# Designing a minibinder against a DNA repair methyltransferase

The binder covers a largely helical surface of methylated-DNA--protein-cysteine methyltransferase from Pseudomonadota. At one end, a threonine leads into a helix bearing a proline and a phenylalanine. Alongside it, another helical stretch presents small side chains and positively charged arginines.

Target sequence: MNAGYLLSSTLGDIVLRAEDDALTGVFFTGQKHYPERLLLVNDDTPVPRIIDRAREQLQAFFNGELQVFDLPLRTRGTPFQEQVWQALARIPYGEVLSYGAMARKMGLSPGHSRAVGTANGRNPISIIVPCHRVVGASGDLTGYAGGVDRKRALLALECAQGFKLG

Starting binder, 66 residues: MSESYERLFARLSPENQAKLRALPPQEQEWFVEDFMAPLEDGDMDIDDINEFLRAHRQFMRRRRRQ

Predicted structure:
């Protein structure tokens, strides 16, 4: 069982998870791949400093006041998942890549795009590890654990170009 | 390994079955994590997995082998 800390946002409720002074999770409530053992703490539970920092930076991001996060992160995936998430972290604010372009930057063939997309959708640290910045080759907004509407809203907040409005 | 793993393994091409069996046990477990859940969710099909294994032979580098 892991402690979850609530953050309300314009895109719905977010639950934060941390371990040893590092952020380990950012999840929208009800998203695909939500951790089963993540439970909200009550209001009287002391809040770790990393959670306060993450809340402050996420609030600034949603207000359009922050473009680059400065938080210690910890993920525990397979070597392939970790490589994908590290590649995501290098996509600049307001930019997008296709799944194929991302596979290519990782030294993979275009045939790996589906696997890259799958690992992208299992990103445990939404927004901060910017999986919303990867789109289909024609700009289509393919799957996002938090839903396509949230992906579109995040890209619009960043004034990103090259994705479909629909 | 689960019964689901054995059924999915049997659907891989013979070449890819040999590649997977040649991996260290930990890397076989990483395969399960990377592909079994997505396959069960419908996010990938068996052809996607076969293509990945065919193309990805050197990418993992067997991180401990230097």
């Amino acid at each position: 069982m892991n402690a979850g800390y609530l953050l309300s946002s314009t895109l719905g409720d977010i639950v934060l998870r941390a371990e040893d002074d590092a952020l380990t999770g950012v999840f929208f409530t009800g998203q695909k791949h939500y951790p089963e053992r993540l439970l909200l703490v009550n209001d009287d539970t002391p809040v770790p400093r990393i959670i306060d920092r993450a809340r402050e930076q996420l609030q600034a991001f949603f207000n359009g006041e922050l473009q680059v996060f400065d938080l210690p992160l910890r993920t525990r995936g397979t070597p392939f998942q970790e490589q994908v998430w590290q590649a995501l972290a290098r996509i600049p604010y307001g930019e997008v890549l296709s799944y194929g372009a991302m596979a290519r930057k990782m030294g993979l063939s275009p045939g790996h795009s589906r696997a890259v997309g799958t690992a992208n959708g299992r990103n445990p640290i939404s927004i901060i590890v910017p999986c919303h910045r990867v789109v289909g080759a024609s700009g289509d907004l393919t799957g996002y654990a938090g839903g396509v509407d949230r992906k579109r809203a995040l890209l619009a907040l960043e004034c990103a170009q090259g994705f479909k409005l629909g | 390994m689960s019964e689901s793993y054995e059924r999915l393994f049997a659907r891989l091409s013979p070449e890819n079955q040999a590649k997977l069996r040649a991996l260290p046990p930990q890397e076989q477990e990483w395969f399960v994590e990377d592909f079994m859940a997505p396959l069960e969710d419908g996010d990938m099909d068996i052809d996607d997995i076969n293509e990945f294994l065919r193309a990805h032979r050197q990418f993992m580098r067997r991180r401990r082998r230097q």

The binder meets this surface with its third and fourth helices and the loop between them. Each variant is compared with the parent sequence, meaning the best design up to that point. All structures and effects here come from computational predictions assessed at the interface, and none is measured.

## D34N

D34N, within the binding region of the binder, is predicted to strongly disfavor binding. In the parent sequence, Asp34 on helix 3 hydrogen-bonds to target Thr78 and rests against Phe80. With asparagine, the complex cannot be modelled reliably. Since the side chains are similar in size, the negative charge probably matters, perhaps because it suits the partly positive start of the target's helix.

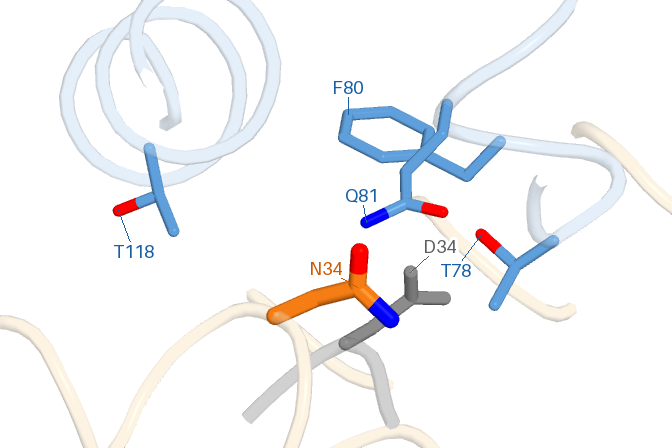
D34N near target Thr78, Phe80, Gln81 and Thr118, with the old side chain gray, the new one orange and target residues blue. Dashes in these pictures mark polar contacts in a single prediction; only those that persist from model to model count as bonds in the text.

## H56Q

If we introduce H56Q, we see steady predicted binding. His56 on helix 4 only grazes target Phe80 and His112, and glutamine still brushes Phe80. Binder Met44 loses contact with target Thr118 at no evident cost. The histidine ring appears dispensable, and the parent sequence stays.

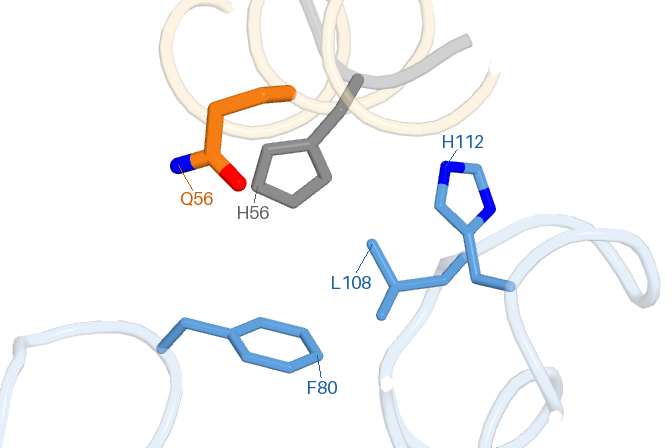
H56Q beside target Phe80, Leu108 and His112.

## W30L

Carrying W30L, the binder forms a modelled interaction far weaker than that of the parent sequence. Trp30 on helix 3 lies against target Thr78 and Pro79, whereas the leucine variant has no dependable placement. Aromatic faces stack well on proline rings, and a smaller, branched side chain probably cannot supply that surface.

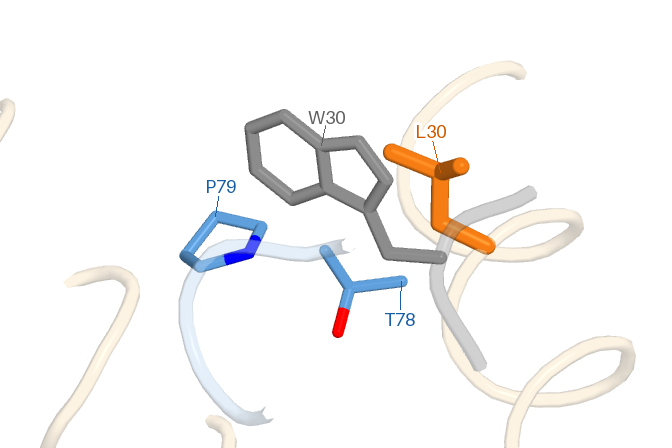
W30L near target Thr78 and Pro79, with the variant laid onto the earlier design's pose.

## W30F

W30F has a neutral predicted influence on binding. Phenylalanine covers target Thr78 and Pro79 just as tryptophan does. Together with the leucine result, this suggests that the position needs an aromatic face, though not specifically an indole. With nothing gained, Trp30 remains.

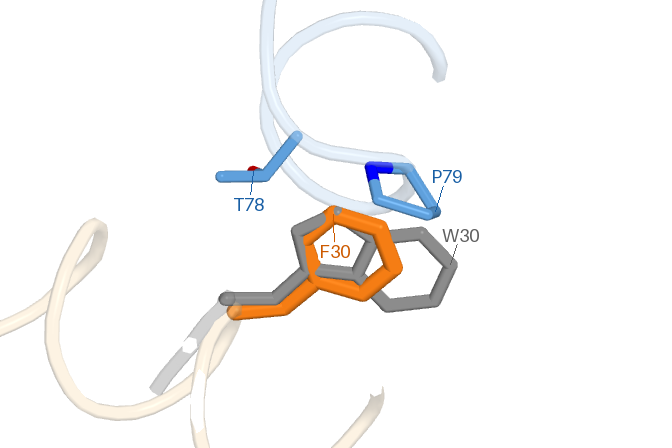
W30F next to target Thr78 and Pro79.

## D34M

With D34M, we should expect much looser binding. Methionine is a poor substitute for the carboxylate that hydrogen-bonds to target Thr78, and no trustworthy arrangement of the complex emerges. Both replacements for Asp34 remove its charge, so even beside the target's hydrophobic Phe80, a short acidic group seems preferred.

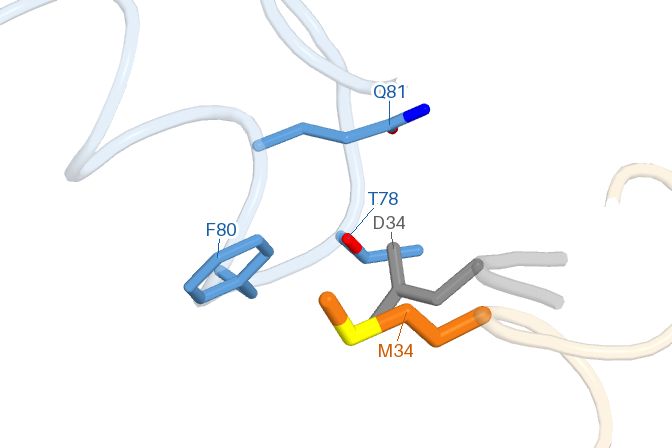
D34M near target Thr78, Phe80 and Gln81.

## M60V

The M60V variant's computed interaction roughly matches that of the parent sequence. Met60 on helix 4 reaches target Pro79, while the shorter valine makes no consistent contact. That touch apparently contributes little, but removing it brings no benefit, so methionine stays.

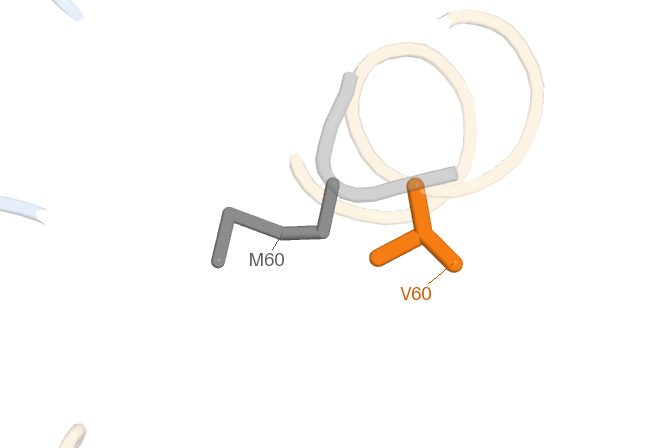
M60V, with the old binder laid onto the new pose and no target residue close enough to draw.

## H56N

H56N is predicted to disfavor binding. Histidine's contacts with target Phe80 and His112 are marginal, yet with asparagine the binder's placement becomes uncertain. Because glutamine is tolerated, the likelier cause is asparagine's shorter reach or its poorer fit within a helix.

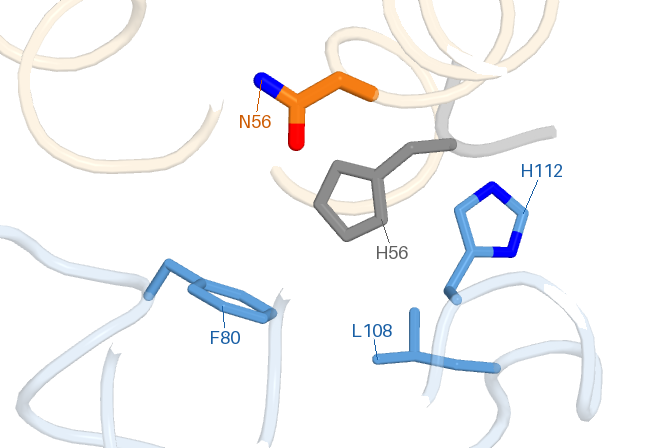
H56N beside target Phe80, Leu108 and His112.

## F59L

Introducing F59L leaves predicted binding about the same. Phe59 on helix 4 sits against target Phe80, Gln83 and Leu108, and leucine holds none of these contacts consistently. The contacts do not explain why this costs so little. Phe59 is retained.

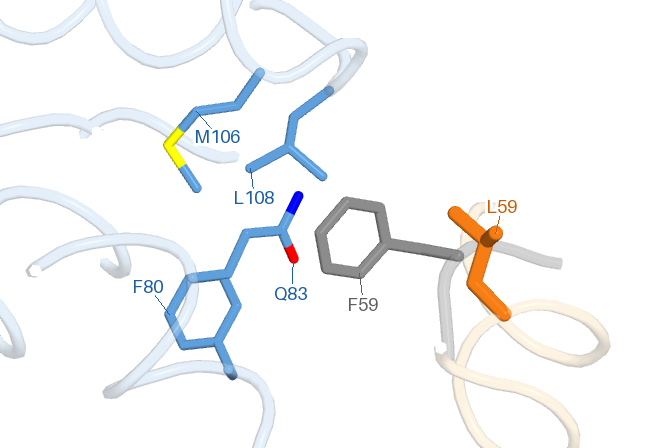
F59L near target Phe80, Gln83, Met106 and Leu108.

## A37D

Carrying A37D, the binder is modelled to interact about as well as the parent sequence. Ala37 on helix 3 skims target Arg122, and aspartate does no more. An acid near an arginine can form a salt bridge if the geometry allows, but none appears here, and the edit is left behind.

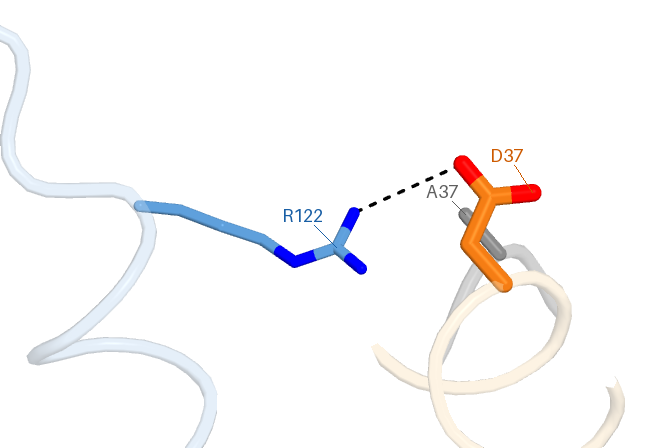
A37D beside target Arg122.

## N50E

N50E favors binding in the prediction and enters the parent sequence. Neither asparagine nor glutamate at this helix 4 position keeps contact with the target, and binder Pro38 loses its contact with target Arg122. Direct contacts therefore do not account for the gain. Glutamate may stabilize the helix, or add long-range attraction to the target's arginines.

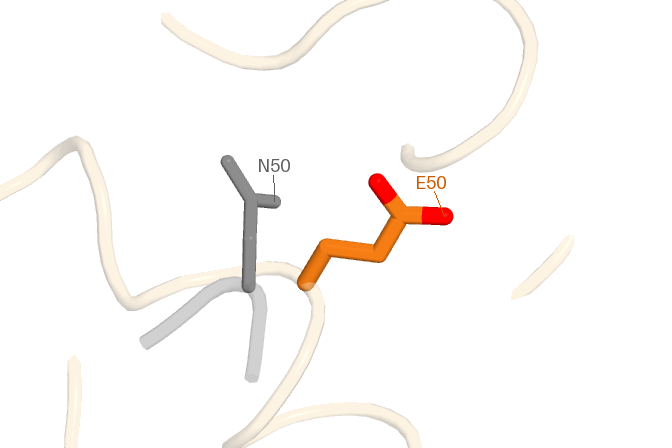
N50E, with no target residue close enough to draw.

## F59L in the Glu50 binder

If we now introduce F59L, we again see steady predicted binding. In this parent sequence, Phe59 meets target Pro79, Phe80 and Gln83, and leucine keeps Pro79 and Phe80. The salt bridge from binder Asp41 to target Arg122 disappears, as does the contact of binder Met44 with Thr118. An aromatic ring seems optional here, though Phe59 again stays.

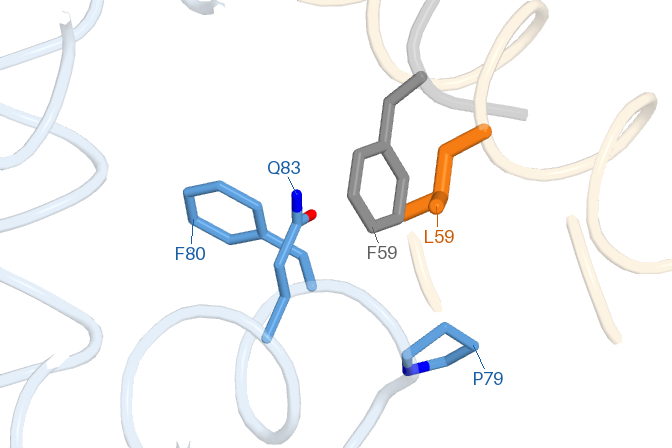
F59L next to target Pro79, Phe80 and Gln83.

## D48E

With D48E, the computed interaction is weaker than that of the parent sequence. Asp48 on helix 4 forms a salt bridge with target Arg114, which glutamate preserves while adding side-chain contact. However, binder Asp41 loses its bridge to Arg122, and binder Met44 leaves Thr118. F59L tolerates those same losses, so they are an incomplete explanation. The longer acid may simply fit less well.

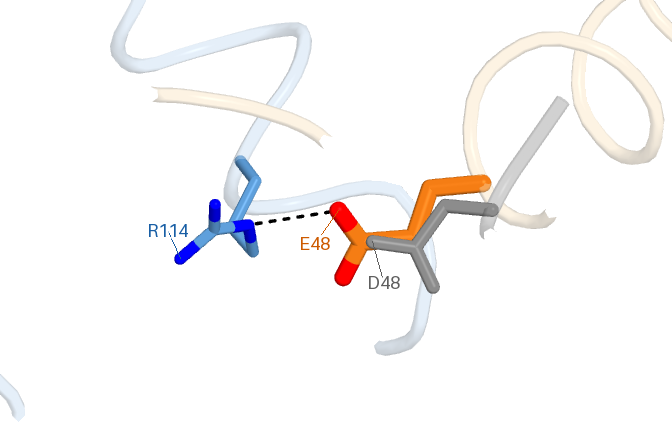
D48E beside target Arg114.

## P38L

P38L is predicted to favor binding and is carried forward. Pro38 on helix 3 touches target Thr118, while leucine reaches both Thr118 and Ala115. It plausibly fills space over these small residues, and it restores a backbone NH to the helix.

The neighborhood rearranges too. Binder Ala37 settles against target Arg122, Glu40 forms a salt bridge with that arginine, and Asp43 hydrogen-bonds to Thr118. In exchange, binder Phe35 leaves target Ala115, Met44 leaves Thr118, and Asp43 gives up its bridge to Lys32.

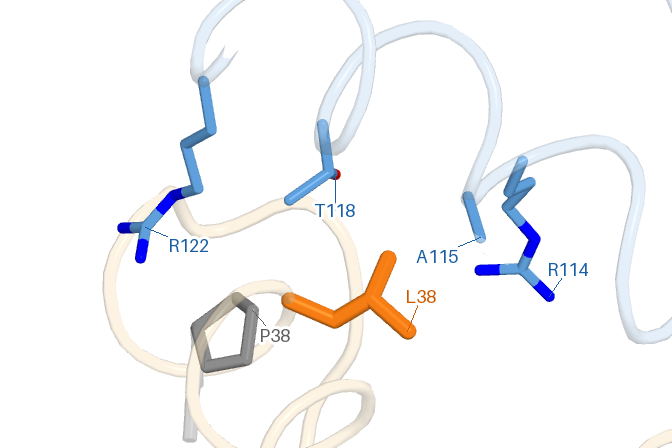
P38L among target Arg114, Ala115, Thr118 and Arg122.

## M60G

If we introduce M60G, we see much looser predicted binding. Glycine loses methionine's contact with target Pro79, but so does the tolerated valine in an earlier background. A better explanation may be that glycine's flexibility unsettles helix 4. Consistent with this, binder Glu51 loses its salt bridge to target Arg114, and binder Phe59 leaves His112.

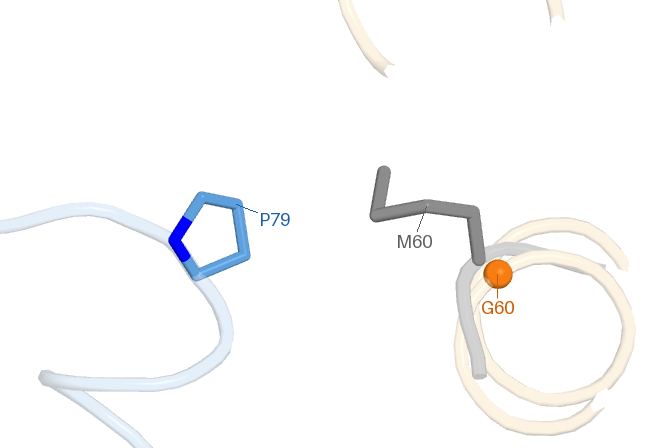
M60G near target Pro79.

## R63Y

Carrying R63Y, the binder forms a stronger modelled interaction, and this variant becomes the parent sequence. Both arginine and tyrosine, late in helix 4, lie against target Pro79, but the flat aromatic ring probably suits proline better than a flexible, charged chain does. Farther away, binder Asp41 gains a hydrogen bond to target Thr118, which may also contribute.

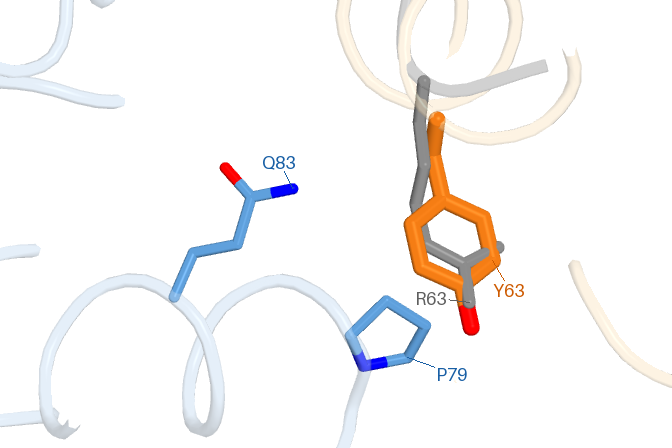
R63Y beside target Pro79 and Gln83.

## M44R

M44R disfavors binding in the model. Met44, in the connecting loop, nestles against target Gly111 and Arg114, whereas arginine hydrogen-bonds to the Gly111 backbone. Binder Phe59 gains contact with target Leu108, but Arg114 loses its salt bridges to binder Asp48 and Glu51 and its backbone hydrogen bond with Asp43. The added positive charge probably repels Arg114 or competes for its acidic partners.

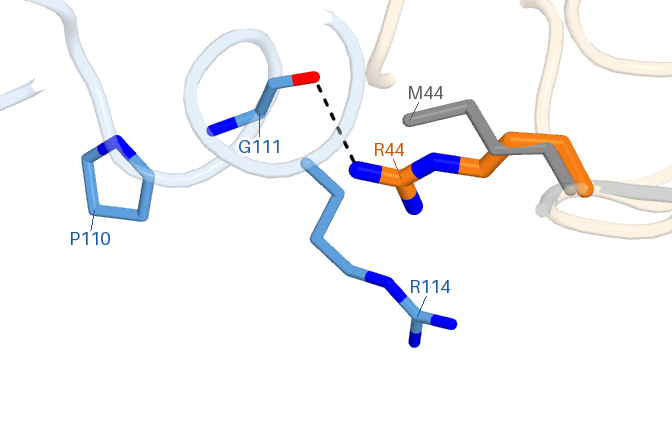
M44R near target Pro110, Gly111 and Arg114.

## Q66I

With Q66I, we expect looser binding. The binder's terminal Gln66 lightly brushes target Gln83, and isoleucine makes no lasting contact. Binder Phe59 picks up target Leu108, but Asp41 loses its hydrogen bond and packing with Thr118, and Asp48 loses its bridge to Arg114. Those distant losses may explain the decline, although how a terminal edit causes them is unclear.

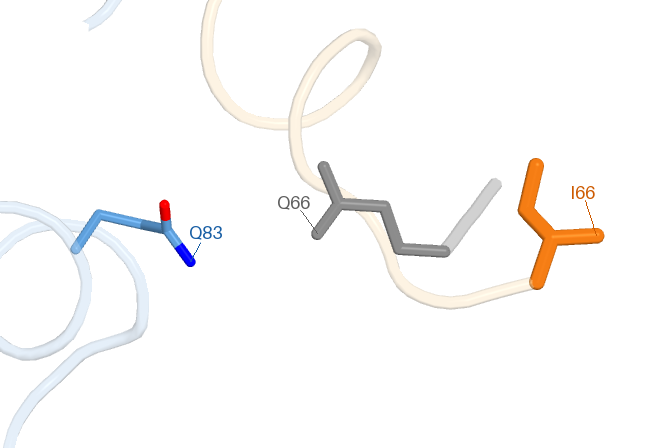
Q66I near target Gln83.

## The resulting design

The best design combines N50E, P38L and R63Y. Its predicted binding is far better than that of the starting binder, and its interface is modelled with confidence.

Final sequence: MSESYERLFARLSPENQAKLRALPPQEQEWFVEDFMALLEDGDMDIDDIEEFLRAHRQFMRRYRRQ

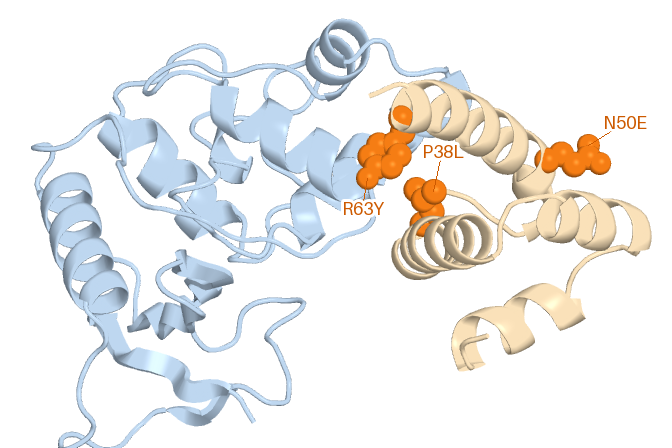
The whole final complex, with the target pale blue, the binder pale orange and side chains that differ from the start as orange spheres.

## What this target wants from a binder

Around target Thr78, Pro79 and Phe80, the predictions favor aromatic faces and a short acid: tryptophan or phenylalanine at binder position 30, tyrosine at 63 and aspartate at 34. Position 59 accepts phenylalanine or leucine.

Over target Ala115 and Thr118, they favor leucine over proline at binder position 38. Around the arginines, the modelled interface is acidic: binder Glu40 and Asp41 pair with target Arg122, and Asp48 and Glu51 with Arg114. Aspartate does better than glutamate at 48, and methionine does better than arginine at 44.

Positions with little or no contact also count. The predictions favor glutamate at 50, histidine or glutamine at 56, and glutamine over isoleucine at 66. They argue against losing the charge at 34 or the ring at 30, placing a positive charge beside target Arg114, and putting asparagine at 56 or glycine at 60, where helix 4 probably needs to stay firm.